Target, a response regulator from Microbacteriaceae (possibly one domain of it): MSTQTNYTVKLTDGPLEGKTISAPLTDQGSPKPTVDVPSGTAGKVYRYARTTGEEYDDSGAPSAVDYRFLEAVFTTGSDQP

Starting antibody Fv: VH: QVQLVQSGAEVKKPGSSVKVSCKASGGSIKDLVISWVRQAPGQGLEWMGWIDPYLDVTNYAQKFQGRVIITADESSNTAYMELNSLKSEDTAVYYCAKEQEFEETSTPTSAYGALDIWGQGTMVTVSS VL: DIVLTQTPLSLPVSLGDQASISCRSSQSLVSRRGENVLHWYLQKPGQSPKLLIYKASNRFSGVPDRFSGSGSGTDFTLKISRVEAEDLGVYFCSQNINVVSFTFGAGTKLELK

The two are predicted to dock like this:
Amino acid sequence: MSTQTNYTVKLTDGPLEGKTISAPLTDQGSPKPTVDVPSGTAGKVYRYARTTGEEYDDSGAPSAVDYRFLEAVFTTGSDQP
Amino acid sequence: QVQLVQSGAEVKKPGSSVKVSCKASGGSIKDLVISWVRQAPGQGLEWMGWIDPYLDVTNYAQKFQGRVIITADESSNTAYMELNSLKSEDTAVYYCAKEQEFEETSTPTSAYGALDIWGQGTMVTVSS
Amino acid sequence: DIVLTQTPLSLPVSLGDQASISCRSSQSLVSRRGENVLHWYLQKPGQSPKLLIYKASNRFSGVPDRFSGSGSGTDFTLKISRVEAEDLGVYFCSQNINVVSFTFGAGTKLELK
């Protein structure tokens, strides 16, 4: 049951370098391929992509994953399911 | 409709610090990304850094890293730029400016905005 | 660091002339979405800079249509079809392709002959 298991997203470069956020693993128990961090400006997000830099807990589940900056993007309807 | 109004001119001695304010009206400072740009007399424009107050994130030009502190205060709707260890080459007009916002479109677009609204500038003179 | 090189540094004109200002970037300014992250500003004497063109070719609100921007990748041009007295001043290009920083060109002074 990993649908509510969180891991640490480590933002390693770009405009949010050094910040960490908590995110749920995917339904398949893996880190998200991308994360979008909303700015104060409506619709603007900083988009980050997963890298191979991962840490694991004692059970072997991902505990922290490095993400690198891809782009700043203005998206329509950025409500994520 | 957003306006940015800066604090008045300052004369400073070398080694001191200056803190320039940039008060927003017509919008909340938390909804703005604010840059600071300076211009030495007869020279071009030099970007110093920006702040996104919503995310509490700052980014500084490498030249100013360690000397500049950019902050924002939501209660006063004001951004600040503090420059420490002043030298005579820091004599310049200091501007605050906001990043432009874009209307949503049917497809995602790049959110790399230009600086669309500028403050009136604050002259800082550093002399013995 | 991305360097923007403007040419010419000074451009003497007569009113009514066409003017053309170049900005060249040391690196490509094309975003992942195919947009050119290059902007143009005008600074009139004694005033703050004002935005003219954003993302290479988009006129900002209130900018007369005698101003046009073009170019892609590393080479960009600002054109003024008929120079008016209010157009005199210093023109700057700028870029922020990596989001974390801006850089500016050194400026082009548009001035009367």
């Amino acid at each position: 049951m990993s649908t509510q298991t969180n891991y640490t997203v480590k933002l390693t470069d770009g405009p949010l370098e050094g910040k960490t956020i908590s995110a749920p693993l995917t339904d398949q128990g893996s880190p998200k391929p991308t994360v979008d961090v909303p700015s104060g400006t409506a619709g603007k997000v900083y988009r980050y992509a997963r890298t191979t830099g991962e840490e694991y807990d004692d059970s072997g589940a991902p505990s922290a994953v490095d993400y690198r900056f891809l782009e700043a993007v203005f998206t329509t309807g950025s409500d994520q399911p | 409709q957003v306006q940015l109004v800066q604090s008045g001119a300052e004369v400073k001695k070398p080694g001191s610090s200056v803190k320039v304010s940039c008060k927003a009206s017509g919008g909340s400072i938390k909804d703005l990304v604010i840059s600071w740009v300076r211009q030495a007399p007869g020279q071009g424009l030099e970007w110093m850094g920006w702040i996104d107050p919503y995310l509490d994130v700052t980014n500084y030009a490498q030249k100013f890293q360690g000397r500049v502190i950019i902050t924002a205060d939501e209660s006063s709707n004001t951004a600040y730029m503090e420059l420490n260890s002043l030298k005579s080459e820091d004599t310049a007009v200091y501007y605050c400016a906001k990043e432009q916002e874009f209307e949503e479109t049917s497809t995602p677009t790049s959110a790399y905005g230009a600086l669309d609204i500028w403050g009136q500038g604050t002259m800082v003179t550093v002399s013995s | 660091d991305i360097v923007l090189t403007q040419t010419p540094l000074s451009l003497p004109v007569s009113l009514g002339d066409q003017a053309s200002i170049s900005c060249r970037s040391s690196q490509s300014l094309v975003s992942r979405r195919g947009e050119n992250v290059l902007h143009w500003y005008l600074q009139k004497p004694g005033q703050s800079p004002k935005l003219l063109i954003y993302k290479a070719s988009n006129r900002f609100s209130g900018v007369p249509d005698r101003f046009s921007g073009s170019g892609s990748g590393t080479d960009f041009t600002l054109k003024i079809s008929r120079v008016e007295a209010e157009d005199l001043g210093v023109y700057f290009c700028s870029q922020n392709i990596n989001v974390v920083s801006f850089t500016f060109g050194a400026g082009t002074k548009l001035e009367l002959k």

The site includes a target loop at Gly14 to Leu16, the neighbouring Lys19, a strand-loop-strand stretch from Val37 to Arg47, and a strand from Phe69 to Phe74 that leads into a loop at Thr75 and Thr76. Antibody residues carry a VH or VL label, and unlabelled residues are the target's. Numbering is sequential along each chain.

All structures and binding effects here come from computation, with nothing measured in a lab.

## Mutant 1: VH F102P and VH L115F

In CDR-H3, VH Phe102 rests against Phe74, while VH Leu115 has no steady target contact. Predicted binding is stronger, and this becomes the working design. The proline keeps Phe74 and adds Ala42, and VH Phe115 stays off the target. Contacts with Gly14, Thr75 and Thr76 drop away elsewhere. Proline may stiffen the loop usefully, but either mutation could be responsible.

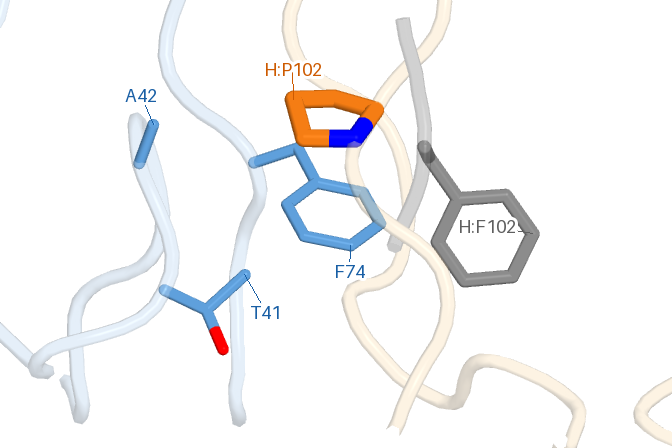
VH F102P near Thr41, Ala42 and Phe74, with the old side chain gray, the new one orange and target residues blue. Dashes in these pictures mark polar contacts in a single prediction; the text goes by what most predictions agree on, which may be fewer bonds.

## Mutant 2: VH S106H and VH A111Q

VH Ser106 grazes Thr76. VH Ala111 nestles among Lys44, Ala72, Val73 and Phe74, with a backbone-to-backbone hydrogen bond to Ala72. By the model, this mutant is far less likely to bind. The histidine still only grazes Thr76, while the glutamine keeps the hydrogen bond but loses the packing against Ala72. Glutamine may be too bulky here, though the pair cannot establish that.

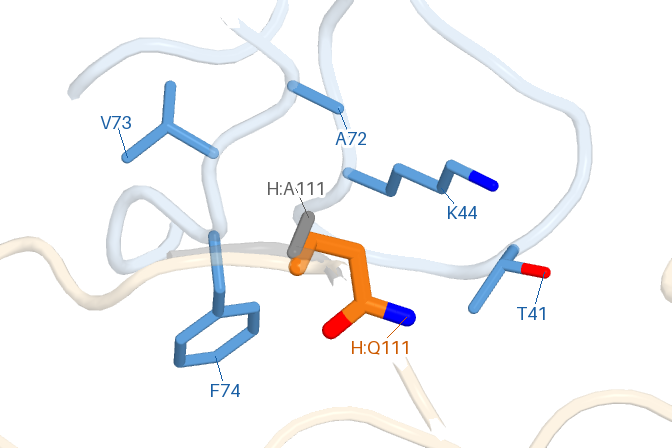
VH A111Q among target Thr41, Lys44, Ala72, Val73 and Phe74.

## Mutant 3: VH S106T

VH Ser106, with its light touch on Thr76, now changes alone. Predicted binding is about the same, so the serine stays. Threonine makes the same glancing contact, suggesting that its extra methyl group finds little to do.

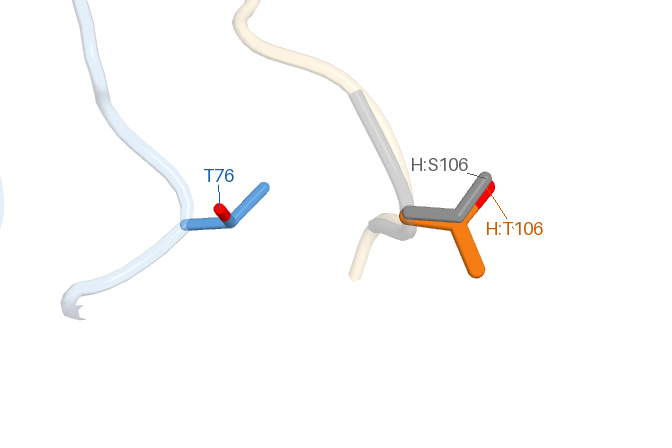
VH S106T beside target Thr76.

## Mutant 4: VH V57I and VH Y112R

VH Val57 in CDR-H2 lies against Leu16 and Lys19. VH Tyr112 in CDR-H3 contacts Ala72 and hydrogen-bonds to its backbone. Predicted binding is much weaker, and the antibody cannot be placed reliably on the target. Isoleucine adds bulk and arginine replaces an aromatic ring with a flexible cation, so either could disturb the fit.

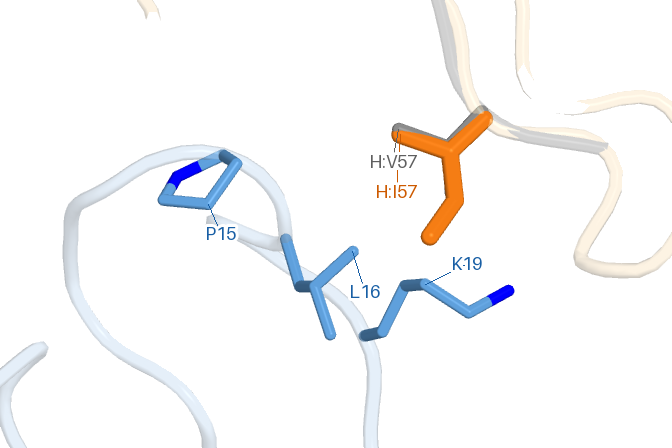
VH V57I laid onto the working design's pose, near target Pro15, Leu16 and Lys19.

## Mutant 5: VL V100L

VL Val100 in CDR-L3 sits against Pro15. The leucine version is less likely to bind, by the model. It reaches both Gly14 and Pro15, so the contacts do not explain the decline.

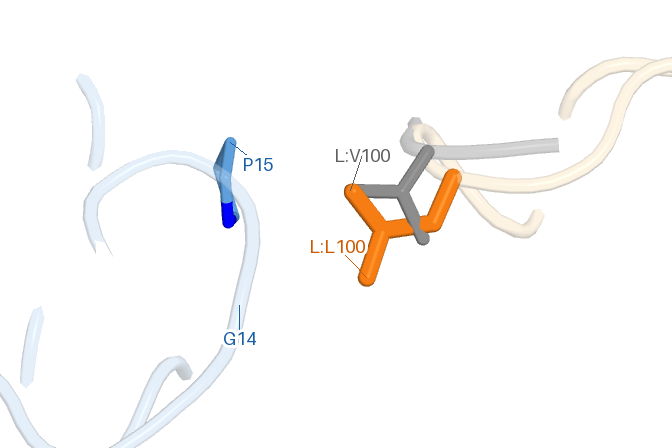
VL V100L next to target Gly14 and Pro15.

## Mutant 6: VL V99G

The adjacent VL Val99 leans on Pro15 and Phe69. With glycine, predicted binding is stronger, and the mutation is carried forward. Glycine hardly reaches either residue, but VL Val100 regains Gly14 and the VH Ala111 backbone gains a hydrogen bond to Lys44. Removing the side chain may let the surrounding loops settle more closely onto the target.

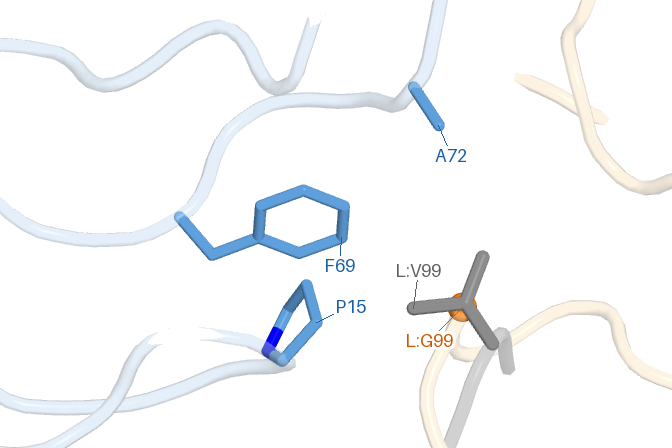
VL V99G with target Pro15, Phe69 and Ala72.

## Mutant 7: VH N59Y and VH T107S

VH Asn59 in CDR-H2 hydrogen-bonds to the Pro15 backbone, and VH Thr107 in CDR-H3 brushes Thr76. The model rates this pair far less likely to bind. Tyrosine loses the hydrogen bond and only skims Gly14 and Pro15, while serine has no lasting contact. Losing a short amide suited to exposed backbone is a plausible cause, but the serine may contribute.

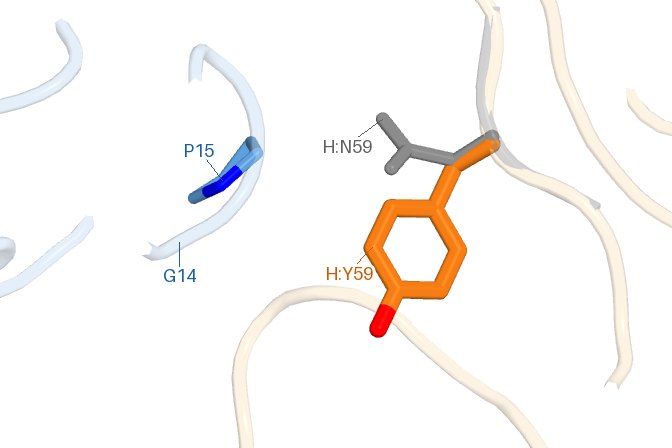
VH N59Y beside target Gly14 and Pro15.

## Mutant 8: VH P102T

VH Pro102 currently rests on Phe74. Threonine leaves predicted binding essentially unchanged, and the working design keeps proline. The Phe74 contact survives, and VH Glu101 picks up Thr41. Proline's rigid ring therefore seems dispensable here.

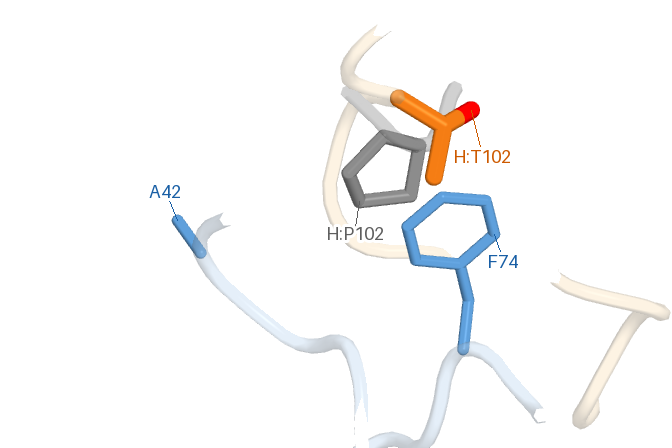
VH P102T near target Ala42 and Phe74.

## Mutant 9: VH E99P

VH Glu99 in CDR-H3 lies against Lys44, forms a salt bridge with it and hydrogen-bonds to Thr41. Predicted binding is far weaker, with no trustworthy bound arrangement. Proline can supply neither polar interaction and also restricts the backbone, so both lost chemistry and altered loop shape could matter.

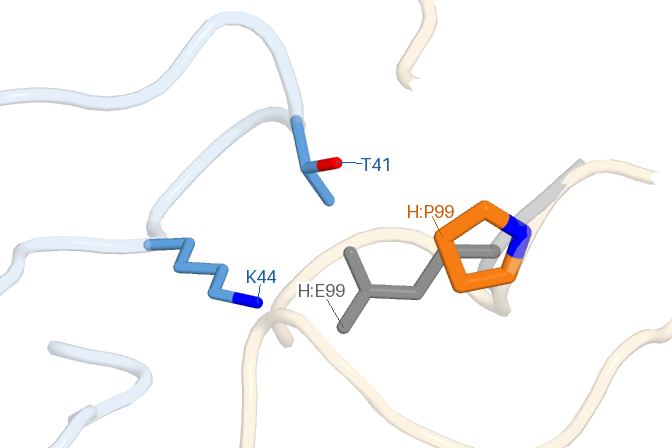
VH E99P laid onto the working design's pose, with target Thr41 and Lys44.

## Mutant 10: VH T107L and VL F102D

VH Thr107 only just reaches Thr76, and VL Phe102 in CDR-L3 has no steady target contact. This mutant is more likely to bind, by the model, and both mutations join the working design. Leucine spreads across Phe74, Thr75 and Thr76, while the aspartate stays off the target. The new hydrophobic packing is an attractive explanation, but an indirect effect of the aspartate cannot be excluded.

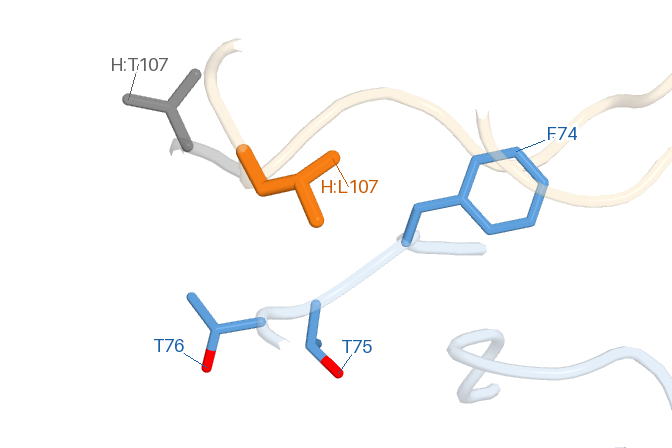
VH T107L alongside target Phe74, Thr75 and Thr76.

## Mutant 11: VH L107S and VH A111V

VH Leu107 covers Phe74 to Thr76, and VH Ala111 sits between Lys44 and the Ala72 to Phe74 strand. Together the mutations make predicted binding much weaker. Serine gives up the leucine's packing. Valine keeps most of alanine's contacts but loses the backbone hydrogen bond to Lys44. Elsewhere, VH Tyr54 loses Pro38 and VH Glu99 loses its bond to Thr41. Lost packing and crowding by the branched valine may both contribute.

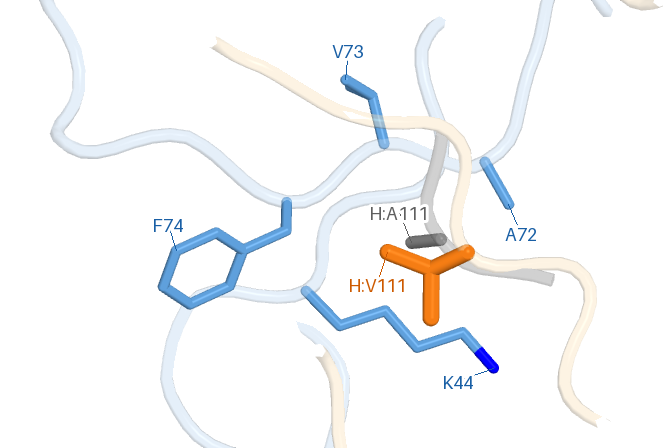
VH A111V among target Lys44, Ala72, Val73 and Phe74.

## Mutant 12: VH T109G

VH Thr109 in CDR-H3 pairs its backbone with that of Phe74. By the model, the glycine mutant is less likely to bind. The hydrogen bond persists, but VH Leu107 slips off Thr75. Threonine favors extended backbone shapes, so flexible glycine probably loosens this stretch.

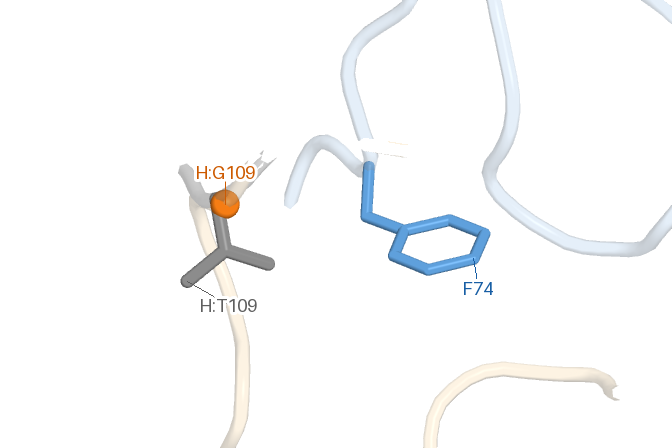
VH T109G beside target Phe74.

## Mutant 13: VH P108T and VH S110R

VH Pro108 lightly touches Val73 and Phe74, and VH Ser110 does the same with Ala72 and Phe74. Predicted binding is far weaker, and no dependable pose emerges. These positions flank VH Thr109, so removing proline's constraint or inserting a long charged side chain might upset the backbone pairing.

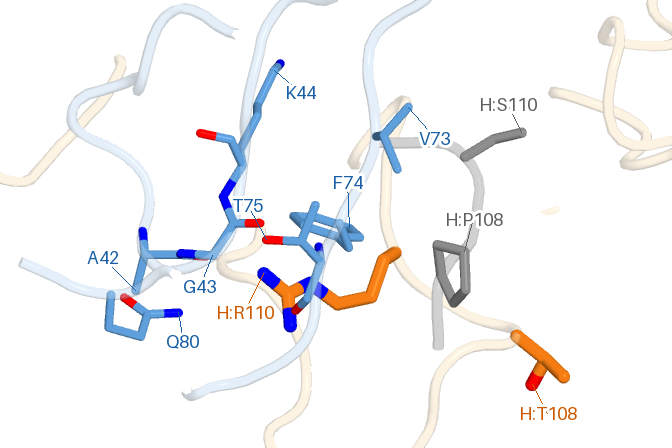
VH P108T and VH S110R laid onto the working design's pose, near target Ala42 to Lys44 and Val73 to Thr75.

## Mutant 14: VH L55F

VH Leu55 in CDR-H2 fits against Leu16, Pro38, Ser39 and Tyr46, and its backbone hydrogen-bonds to Lys19. With phenylalanine, predicted binding is weaker. The ring keeps Leu16 but otherwise lies against Lys19, Ile21 and Val37, and the hydrogen bond disappears. VH Trp50 and VH Asp52 pick up Tyr46, while VH Tyr112 loses Glu71. The ring apparently does not fit leucine's niche and shifts the interface.

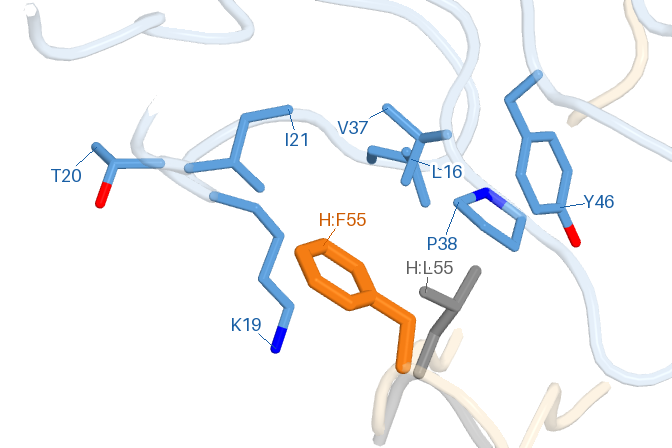
VH L55F with target Leu16, Lys19, Ile21, Val37, Pro38 and Tyr46.

## Mutant 15: VH A111K

VH Ala111, tucked against Lys44 and Ala72 to Phe74, changes alone this time. The mutant is far less likely to bind, by the model, which finds no convincing placement for it. Lysine could be repelled by Lys44, but limited space is the explanation that also fits the glutamine and valine mutants.

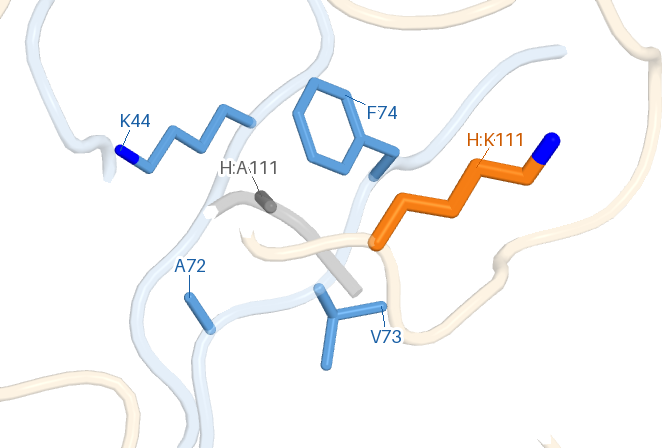
VH A111K with target Lys44, Ala72, Val73 and Phe74.

## Mutant 16: VH Y54W and VH E99Y

VH Tyr54 in CDR-H2 lies over Pro38 and Gly40, and VH Glu99 engages Thr41 and Lys44. Predicted binding is much weaker. Tryptophan only skims Pro38 to Gly40, and the new tyrosine holds no steady contact. VH Asp52 also loses its hydrogen bond to Ser39, and VH Leu107 leaves Phe74 and Thr75. The missing salt bridge would fit the VH E99P result, although tryptophan may share the blame.

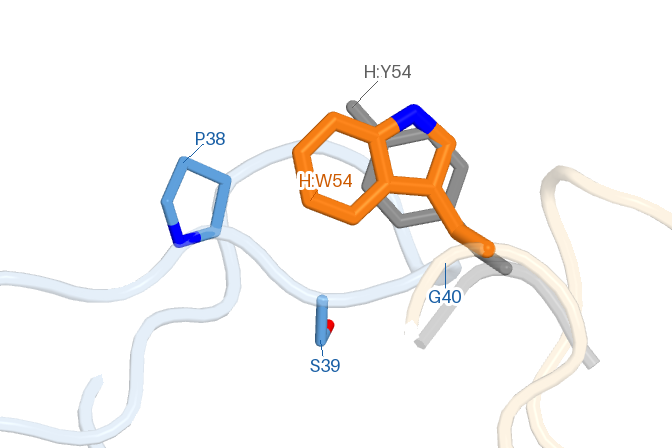
VH Y54W near target Pro38, Ser39 and Gly40.

## The resulting design and what the predictions favor

Mutant 10 is the best overall, carrying VH F102P, VH T107L, VH L115F, VL V99G and VL F102D. Its predicted binding is far stronger than the starting antibody's, and its interface is modelled with confidence.

Final sequence: VH: QVQLVQSGAEVKKPGSSVKVSCKASGGSIKDLVISWVRQAPGQGLEWMGWIDPYLDVTNYAQKFQGRVIITADESSNTAYMELNSLKSEDTAVYYCAKEQEPEETSLPTSAYGAFDIWGQGTMVTVSS VL: DIVLTQTPLSLPVSLGDQASISCRSSQSLVSRRGENVLHWYLQKPGQSPKLLIYKASNRFSGVPDRFSGSGSGTDFTLKISRVEAEDLGVYFCSQNINGVSDTFGAGTKLELK

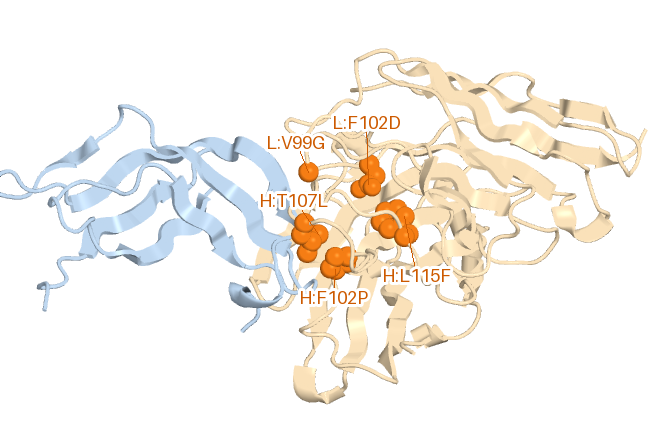
The whole final complex, with the target pale blue, the antibody pale orange and side chains that differ from the start as orange spheres.

The predictions favor a CDR-H3 that runs along the target strand, pairing VH Thr109 with Phe74 and VH Ala111 with Ala72 through their backbones. They favor a very small side chain at VH 111 and a glutamate at VH 99 facing Lys44 and Thr41. Leucine at VH 107 covers Phe74 to Thr76, though its apparent benefit is seen only together with VL F102D. VH 102 accepts proline or threonine, and VH 106 serine or threonine.

Around Pro15 and Leu16, the model prefers modest side chains: leucine at VH 55, valine at VL 100 and glycine at VL 99. The best design also keeps VH Asn59 bonded to the Pro15 backbone, VH Tyr112 against Ala72 and VL Arg33 in a salt bridge with Glu71, although none of these is tested alone.

The predictions argue against extra bulk at VH 111, VH 55 or VL 100, against removing the acid at VH 99, and against loosening or reshaping the stretch from VH 108 to VH 110.